The target was ribosomal protein L7Ae from Clostridium.

Target sequence: MNNKFYNFLNITRKSGNVLIGYNKCEDAIKHGKMKLVMMTEDLSQNSKDKFTKYCYDRDITIIRDMDKEELNAYLCSKEIKIIGITDENMSNKLLDLWRTTNN

Starting nanobody, numbered sequentially along the chain: QVQLVESGGGVVQTGDSLMLSCTVSGHSSSPEVMGWFRQTPRKQREFVAAIGWFDGKTIYGNSVKGRFTVSRDNAKNMVYLRMNSLKPEDTAVYFCAVQGGVISRNGDPELYEYWGQGTQVTVSS

Co-folded model of the target and the binder:
């Protein structure tokens, strides 16, 4: 359980810097607004491959193994599979928290 | 499980070329990003180069850009590092690594999940 990561993710969401869902994330990546993408482990392989390529080509970090139940519990949702972070500073902090807790 | 084995290290002279290879085995599918790092006695691993599976796009650390070339053979799950115009400053243990749940062009070693044992490269002046 990565409480520091999810607590900050919720702060990031409340500040208006989280995009939710496939279409919004795809659009933001293509228009250069995305700084970090996170997807759950149960997203389809085709969608994982597509977003991984989009992010890698554009120097956007992507986390691909989020636990669906944890993510949805902290975001008070049931069906979120992919989110994106559009603020550079908040993206950097989220990635730092992910790395230090999951290492 | 997943194992990475580097080969091709050795002792060479300033200005020489050397090619390292790394074999990835035990992975359930081809690794999506393969990279090279190096470490001197200062203990910090330095990013050298990486190559992506999807289209072979490459990224180089500033200290090796223009001199080193990374490439891969997807069918064999191998990555190569061709090092040209070697300098004494290139002396290090070179590690092959692959990313896992986090995929990034960022050269942060904490983003790499699997690591080889390393191969020594020594460049004499």
């Amino acid at each position: 359980m990565n409480n520091k990561f999810y607590n900050f993710l919720n702060i990031t969401r409340k500040s208006g810097n989280v995009l939710i869902g496939y279409n919004k994330c795809e659009d933001a990546i293509k228009h250069g607004k995305m700084k970090l993408v996170m997807m759950t482990e149960d997203l389809s392989q085709n969608s994982k491959d597509k977003f991984t390529k989009y992010c890698y080509d554009r120097d956007i970090t992507i986390i691909r193994d989020m636990d669906k139940e944890e993510l949805n519990a902290y975001l008070c949702s049931k069906e979120i599979k992919i989110i994106g972070i559009t603020d550079e500073n908040m993206s950097n902090k989220l990635l730092d928290l992910w790395r230090t807790t999951n290492n | 499980q997943v194992q990475l084995v580097e080969s091709g290290g050795g002792v060479v002279q300033t200005g020489d070329s050397l090619m390292l290879s790394c074999t990835v085995s035990g992975h359930s599918s081809s690794p999506e990003v393969m990279g090279w790092f190096r470490q001197t006695p200062r203990k910090q691993r330095e990013f050298v180069a990486a190559i992506g599976w999807f289209d072979g796009k490459t990224i180089y650390g500033n200290s090796v850009k223009g001199r080193f070339t990374v490439s891969r053979d997807n069918a064999k799950n191998m990555v190569y590092l061709r090092m040209n115009s070697l300098k004494p400053e290139d002396t290090a243990v070179y590690f092959c690594a692959v990313q896992g749940g986090v995929i990034s062009r960022n050269g942060d070693p904490e983003l790499y999940e699997y690591w080889g044992q390393g191969t020594q490269v020594t460049v004499s002046s």

All structures and binding outcomes described here were computed, and none was measured experimentally.

The first mutant, G52L in CDR2, left predicted affinity about level, and the starting design remained the baseline. The leucine rested against target Y56, which the glycine had only grazed. This gain may have been offset elsewhere, since binder G100 and R105 lost hydrogen bonds to target R64 and Y56, and binder I103 lost contact with target T52.

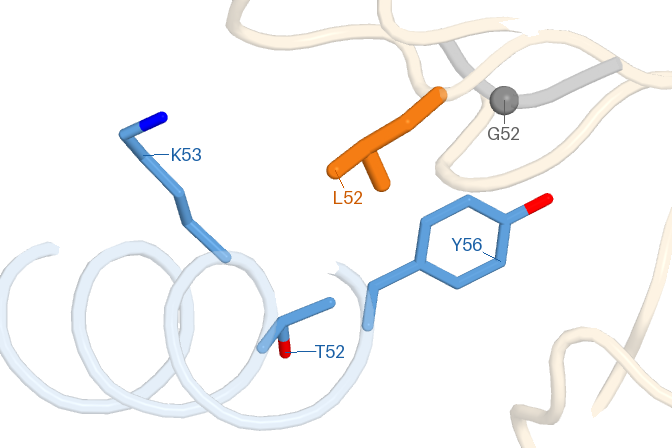
G52L beside target T52, K53 and Y56, with the old side chain in gray, the new one in orange and target residues in blue. Throughout, dashed lines are the polar contacts of just the one model drawn; the description keeps to bonds found in a majority of the models.

G100S, in CDR3, was expected to enhance affinity and became the baseline. Serine made the same backbone hydrogen bond to target R64 as glycine, so the contacts did not explain the gain. One possibility is that a small residue less flexible than glycine helped to order the loop.

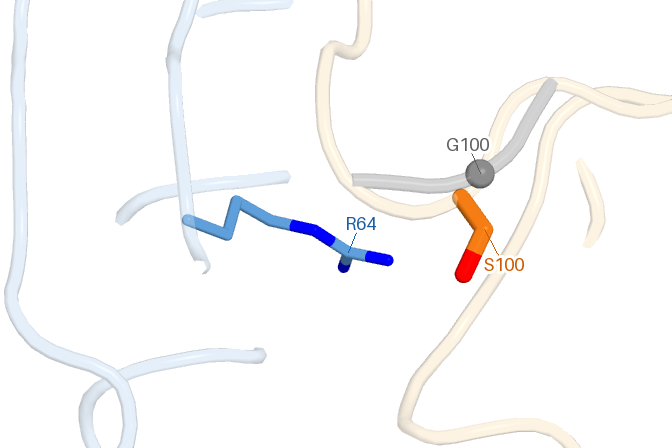
G100S with target R64.

The calculation favored the pair G52T and L111F, and both were carried forward. Threonine supplied the contact with target Y56 that glycine had largely lacked, while phenylalanine in CDR3 lay against target L95 and R99, as leucine had. Binder D55 gained a salt bridge to target K53, and binder S100 lost its bond to R64. The benefit could not be assigned to either change alone.

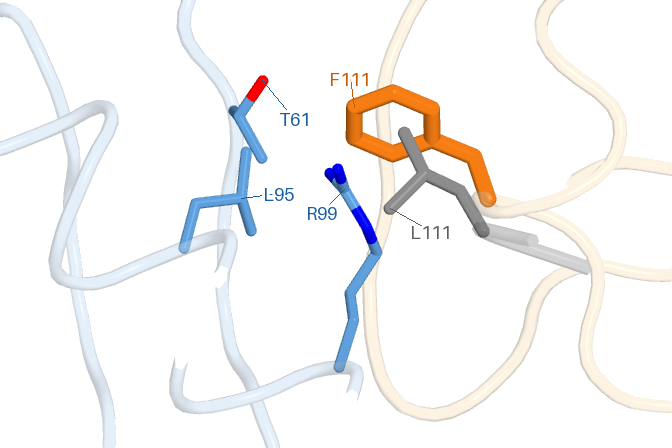
L111F with target T61, L95 and R99.

Combining V33F in CDR1 with S100Q was expected to reduce affinity sharply, so the baseline stood. Phenylalanine met target Y56 as valine had, and glutamine restored the backbone bond to target R64. However, binder F54 separated from target T52, and binder I103 from Y56. The larger side chains may have displaced their neighbors from the target helix.

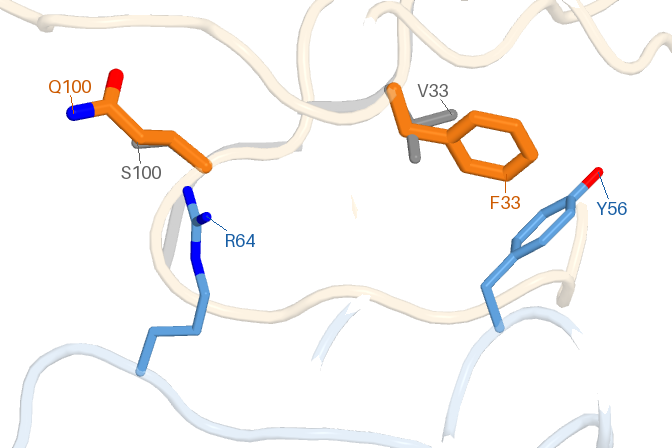
V33F and S100Q with target Y56 and R64.

R105F, in CDR3, was disfavored by the calculation and was not kept. Arginine had lain against target Y56 and D59, whereas phenylalanine contacted target T52, C55 and Y56. Binder V33 lost Y56, and the acidic binder E32 lost contact with R64 and came near target D65 instead of D49. These shifts suggested that exchanging a polar residue beside an acidic loop for a hydrophobic ring had disturbed the wider fit.

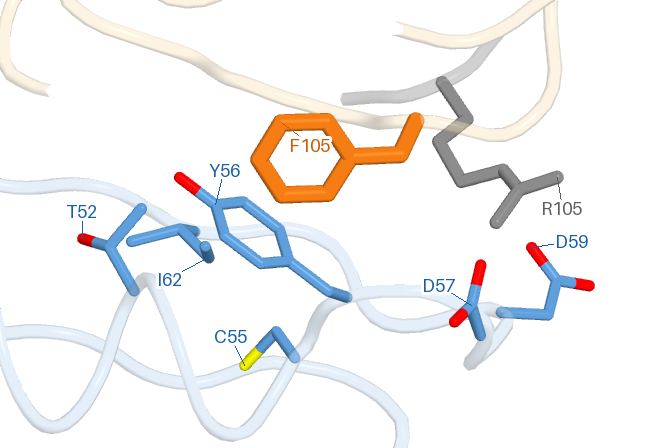
R105F with target T52, C55, Y56, D57, D59 and I62.

With F54I in CDR2, predicted affinity was essentially unchanged, as was the baseline. Phenylalanine had spanned target T52, K53 and Y56, but isoleucine reached only K53. Binder D55 traded its salt bridge with K53 for simple contact, and binder K57 settled against target D57. An aromatic ring was apparently dispensable at position 54.

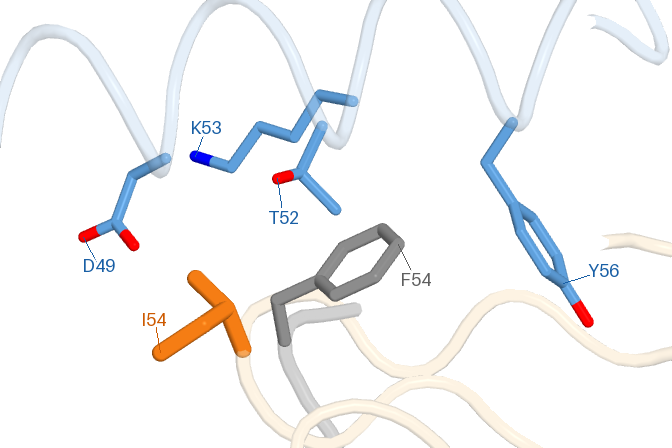
F54I with target D49, T52, K53 and Y56.

The mutant carrying F54P and S100Q was expected to reduce affinity and was discarded. Proline made no lasting contact with the helical surface that phenylalanine had covered, and it may also have constrained CDR2. Glutamine again formed the backbone bond to target R64, where serine had made only slight contact. That bond evidently did not guarantee a gain.

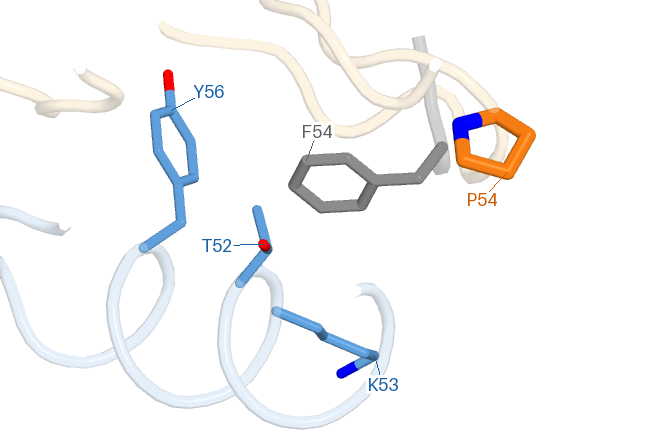
F54P with target T52, K53 and Y56.

V33D together with G101E in CDR3 was strongly disfavored by the calculation, and the baseline was retained. The model could not place this nanobody reliably, so no new contacts could be read. In the baseline, V33 touched target Y56 and G101 bonded backbone to backbone with target R64. Placing a charge against the tyrosine ring may have been costly, though the two changes were not separated.

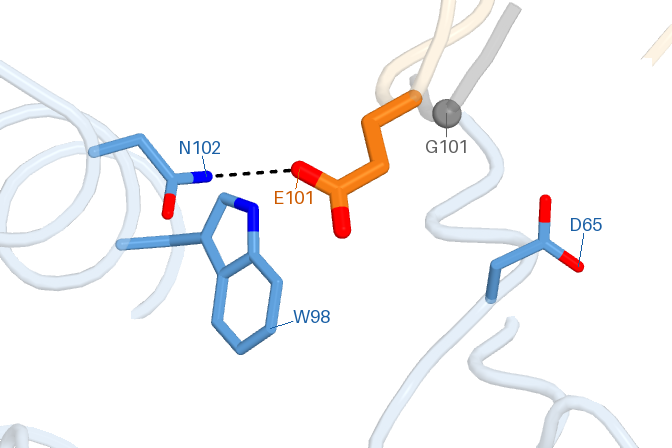
G101E with target D65, W98 and N102.

A reduction in affinity was also expected for F54L with S104H in CDR3, and neither was adopted. Leucine contacted target D49 in place of T52, K53 and Y56, and binder D55 lost its salt bridge to K53. Histidine preserved both the hydrogen bond and the close contact that serine had made with target T61. The visible losses thus lay in CDR2, although a cost from histidine could not be excluded.

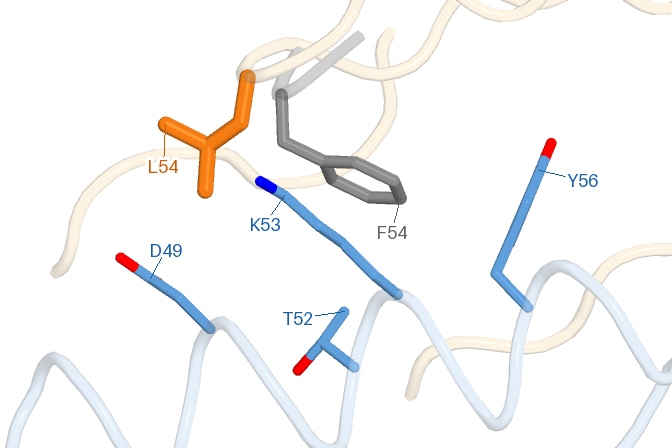
F54L with target D49, T52, K53 and Y56.

The calculation disfavored the binder changes T52K and E110Q, leaving the baseline in place. Lysine still touched target Y56, but nearby binder F54 lost its hold on target T52, K53 and Y56, perhaps crowded by the long, charged side chain. In CDR3, the neutral glutamine gave up the salt bridge that glutamate had formed with target R99. Either loss could have contributed.

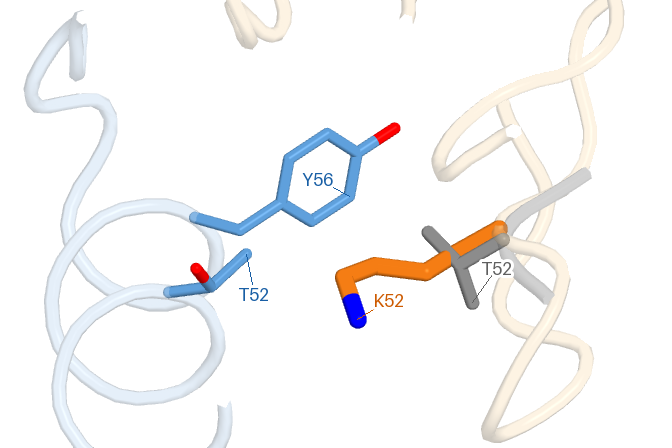
Binder change T52K with target T52 and Y56.

The binder change T52S made no appreciable difference to the calculation, and threonine was retained. Serine maintained the contact with target Y56, and binder S100 regained its backbone bond to R64. The methyl group of threonine therefore seemed to add little.

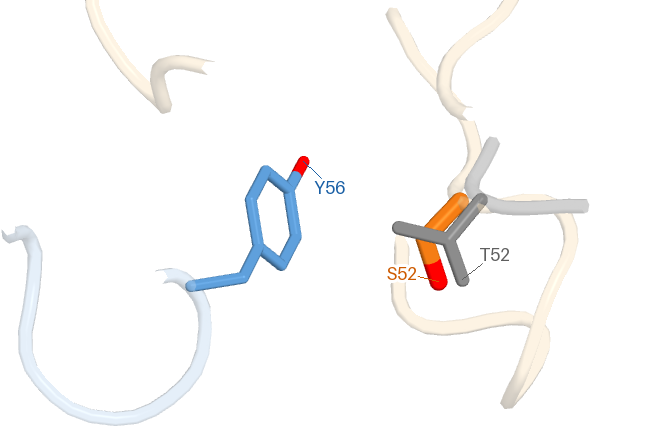
Binder change T52S with target Y56.

A mutant combining W53R, F54I, G101Q and I103V was expected to enhance affinity and became the new baseline. In CDR2, tryptophan had made no consistent contact, whereas arginine formed a salt bridge with target D49, despite approaching the like-charged R64. Isoleucine 54 covered target D49, T52 and K53, giving up Y56.

In CDR3, glutamine kept the backbone pairing of glycine with target R64, rested against that residue, and added hydrogen bonds to the backbone of R64 and D65. Valine 103 lost target T52 and R64 but retained Y56 and I62, including the backbone pairing with I62. Binder S100 also recovered its bond to R64. The new polar contacts offered a plausible explanation, but no single change could be credited.

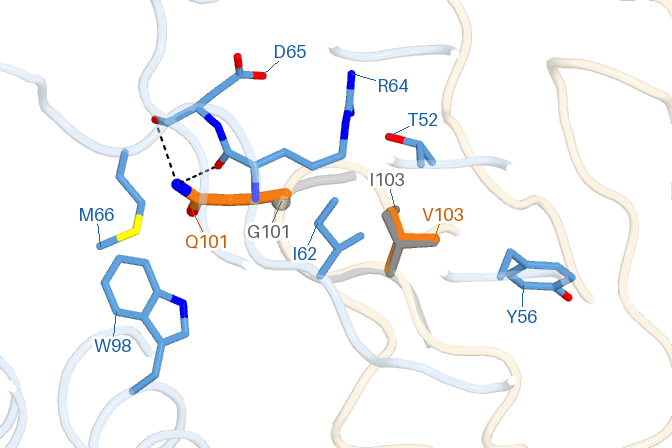
I103V and G101Q with target T52, Y56, I62, R64, D65, M66 and W98.

S100P with S104Q was expected to reduce affinity substantially and was set aside. Proline, which restricts the backbone and has no amide hydrogen, lost the bond to target R64. Glutamine hydrogen-bonded to target D59 rather than T61, while touching I60 and T61. Binder V33 also left Y56 and binder I54 left K53, suggesting that a disturbance in CDR3 had spread to the other loops.

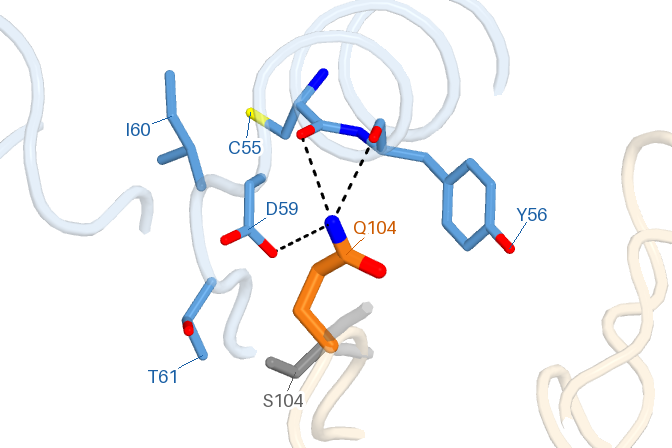
S104Q with target C55, Y56, D59, I60 and T61.

The calculation was largely indifferent to Q101E with R105N, and the baseline did not move. Glutamate kept the backbone pairing with target R64 but lost the additional contacts of glutamine. Asparagine stayed against target Y56 and D59, bonding to the backbone of Y56 where arginine had bonded to that of D57. Binder V103 gained R64, while I54 lost K53. A positive charge at 105 thus appeared unnecessary, and the tolerance of E101 here cast suspicion on V33D in the earlier pair, albeit in a different background.

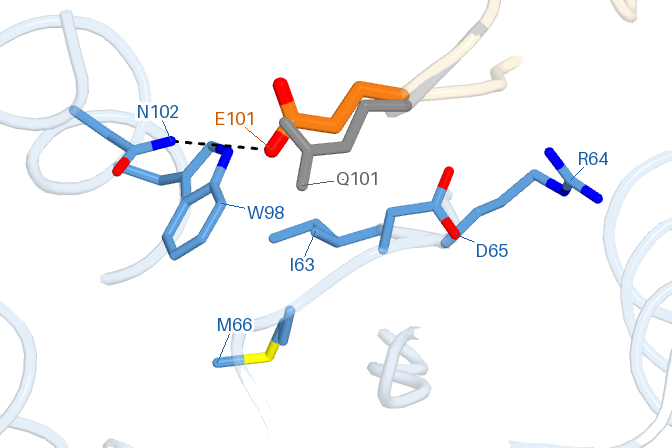
Q101E with target I63, R64, D65, M66, W98 and N102.

For A50F in CDR2 with S104Y, a large reduction in affinity was expected, and both were dropped. Alanine had just reached target Y56, but phenylalanine found no stable partner. Tyrosine lay along target D59, I60 and T61, with its hydrogen bond going to D59 instead of T61. Although binder Q101 gained target W98, V33 lost Y56 and R105 lost D59. The added bulk probably disrupted more than it contributed.

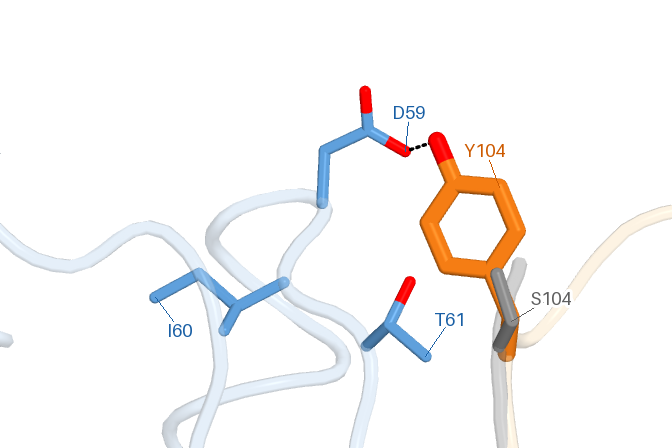
S104Y with target D59, I60 and T61.

The combination of I59Y in CDR2 with S104T, N106S and F111G in CDR3 was disfavored by the calculation and not carried forward. Tyrosine preserved the contact with target Y56, threonine preserved those with T61, and position 106 remained peripheral. Glycine, however, left target R99 almost uncovered where phenylalanine had lain. Binder K57 and R105 also lost Y56, and R105 lost its bond to the backbone of target D57. Reduced surface coverage was a plausible cause.

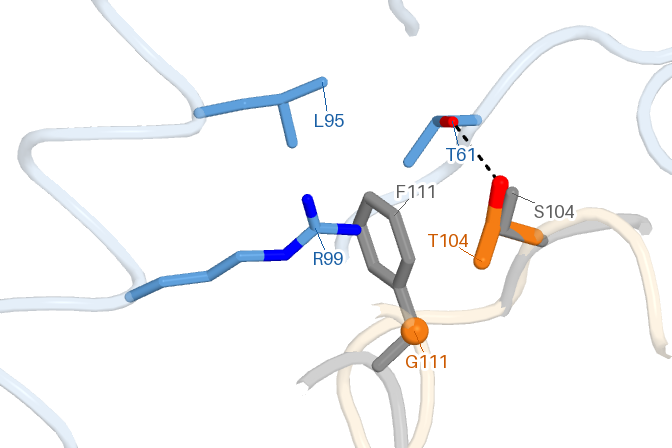
S104T and F111G with target T61, L95 and R99.

A50G, I54M, R105K and N106Y together were expected to reduce affinity markedly, so the baseline held. Methionine added target Y56 to the contacts of isoleucine, and tyrosine 106 reached Y56 where asparagine had only brushed D59. Yet glycine 50 made no persistent contact, lysine retained none of the interactions of arginine with target Y56, D57 and D59, and binder V33 lost Y56. New contacts with that tyrosine apparently could not replace the established ones.

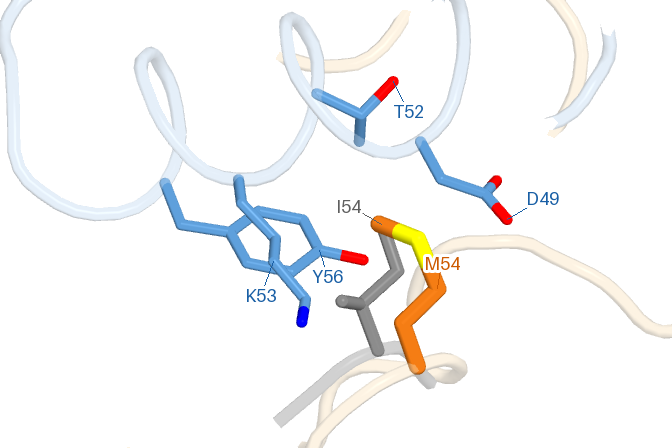
I54M with target D49, T52, K53 and Y56.

The best design overall carried G52T, W53R, F54I, G100S, G101Q, I103V and L111F. The calculation favored it strongly over the starting nanobody and modelled its interface with confidence.

Final sequence: QVQLVESGGGVVQTGDSLMLSCTVSGHSSSPEVMGWFRQTPRKQREFVAAITRIDGKTIYGNSVKGRFTVSRDNAKNMVYLRMNSLKPEDTAVYFCAVQSQVVSRNGDPEFYEYWGQGTQVTVSS

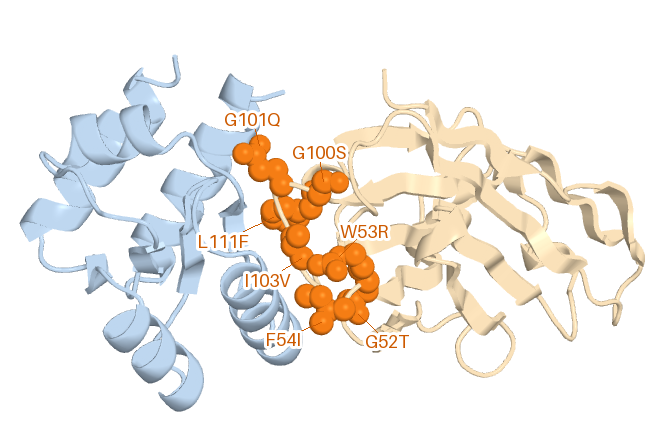
The final complex, with the target in pale blue, the binder in pale orange and side chains that differ from the start as orange spheres.

Taken together, the predictions favored a binder that surrounded target Y56 and paired its CDR3 backbone with the strand bearing target I62 and R64. Binder V33, T52, K57, I59, V103 and R105 enclosed the tyrosine, while positions 101 and 103 supplied the pairing. Preferred side chains were a small hydrophobic one at 33 and 103, threonine or serine at 52, isoleucine or phenylalanine at 54, serine at 100, and serine at 104 to bond with target T61. Position 101 accepted glutamine or glutamate, and 105 accepted arginine or asparagine, both able to bond to the target backbone.

Around this core, the favored design matched charges, pairing binder E32, R53, D55, K57 and E110 with target R64, D49, K53, D57 and R99, respectively, and it covered R99 with a large hydrophobic residue at 111. The predictions argued against phenylalanine at 105 and, less directly because these changes came in combinations, against bulk or charge at 33, replacing A50 or S104, lysine at 52 or 105, proline at 54 or 100, glutamine at 100, and removing the contacts with target R99.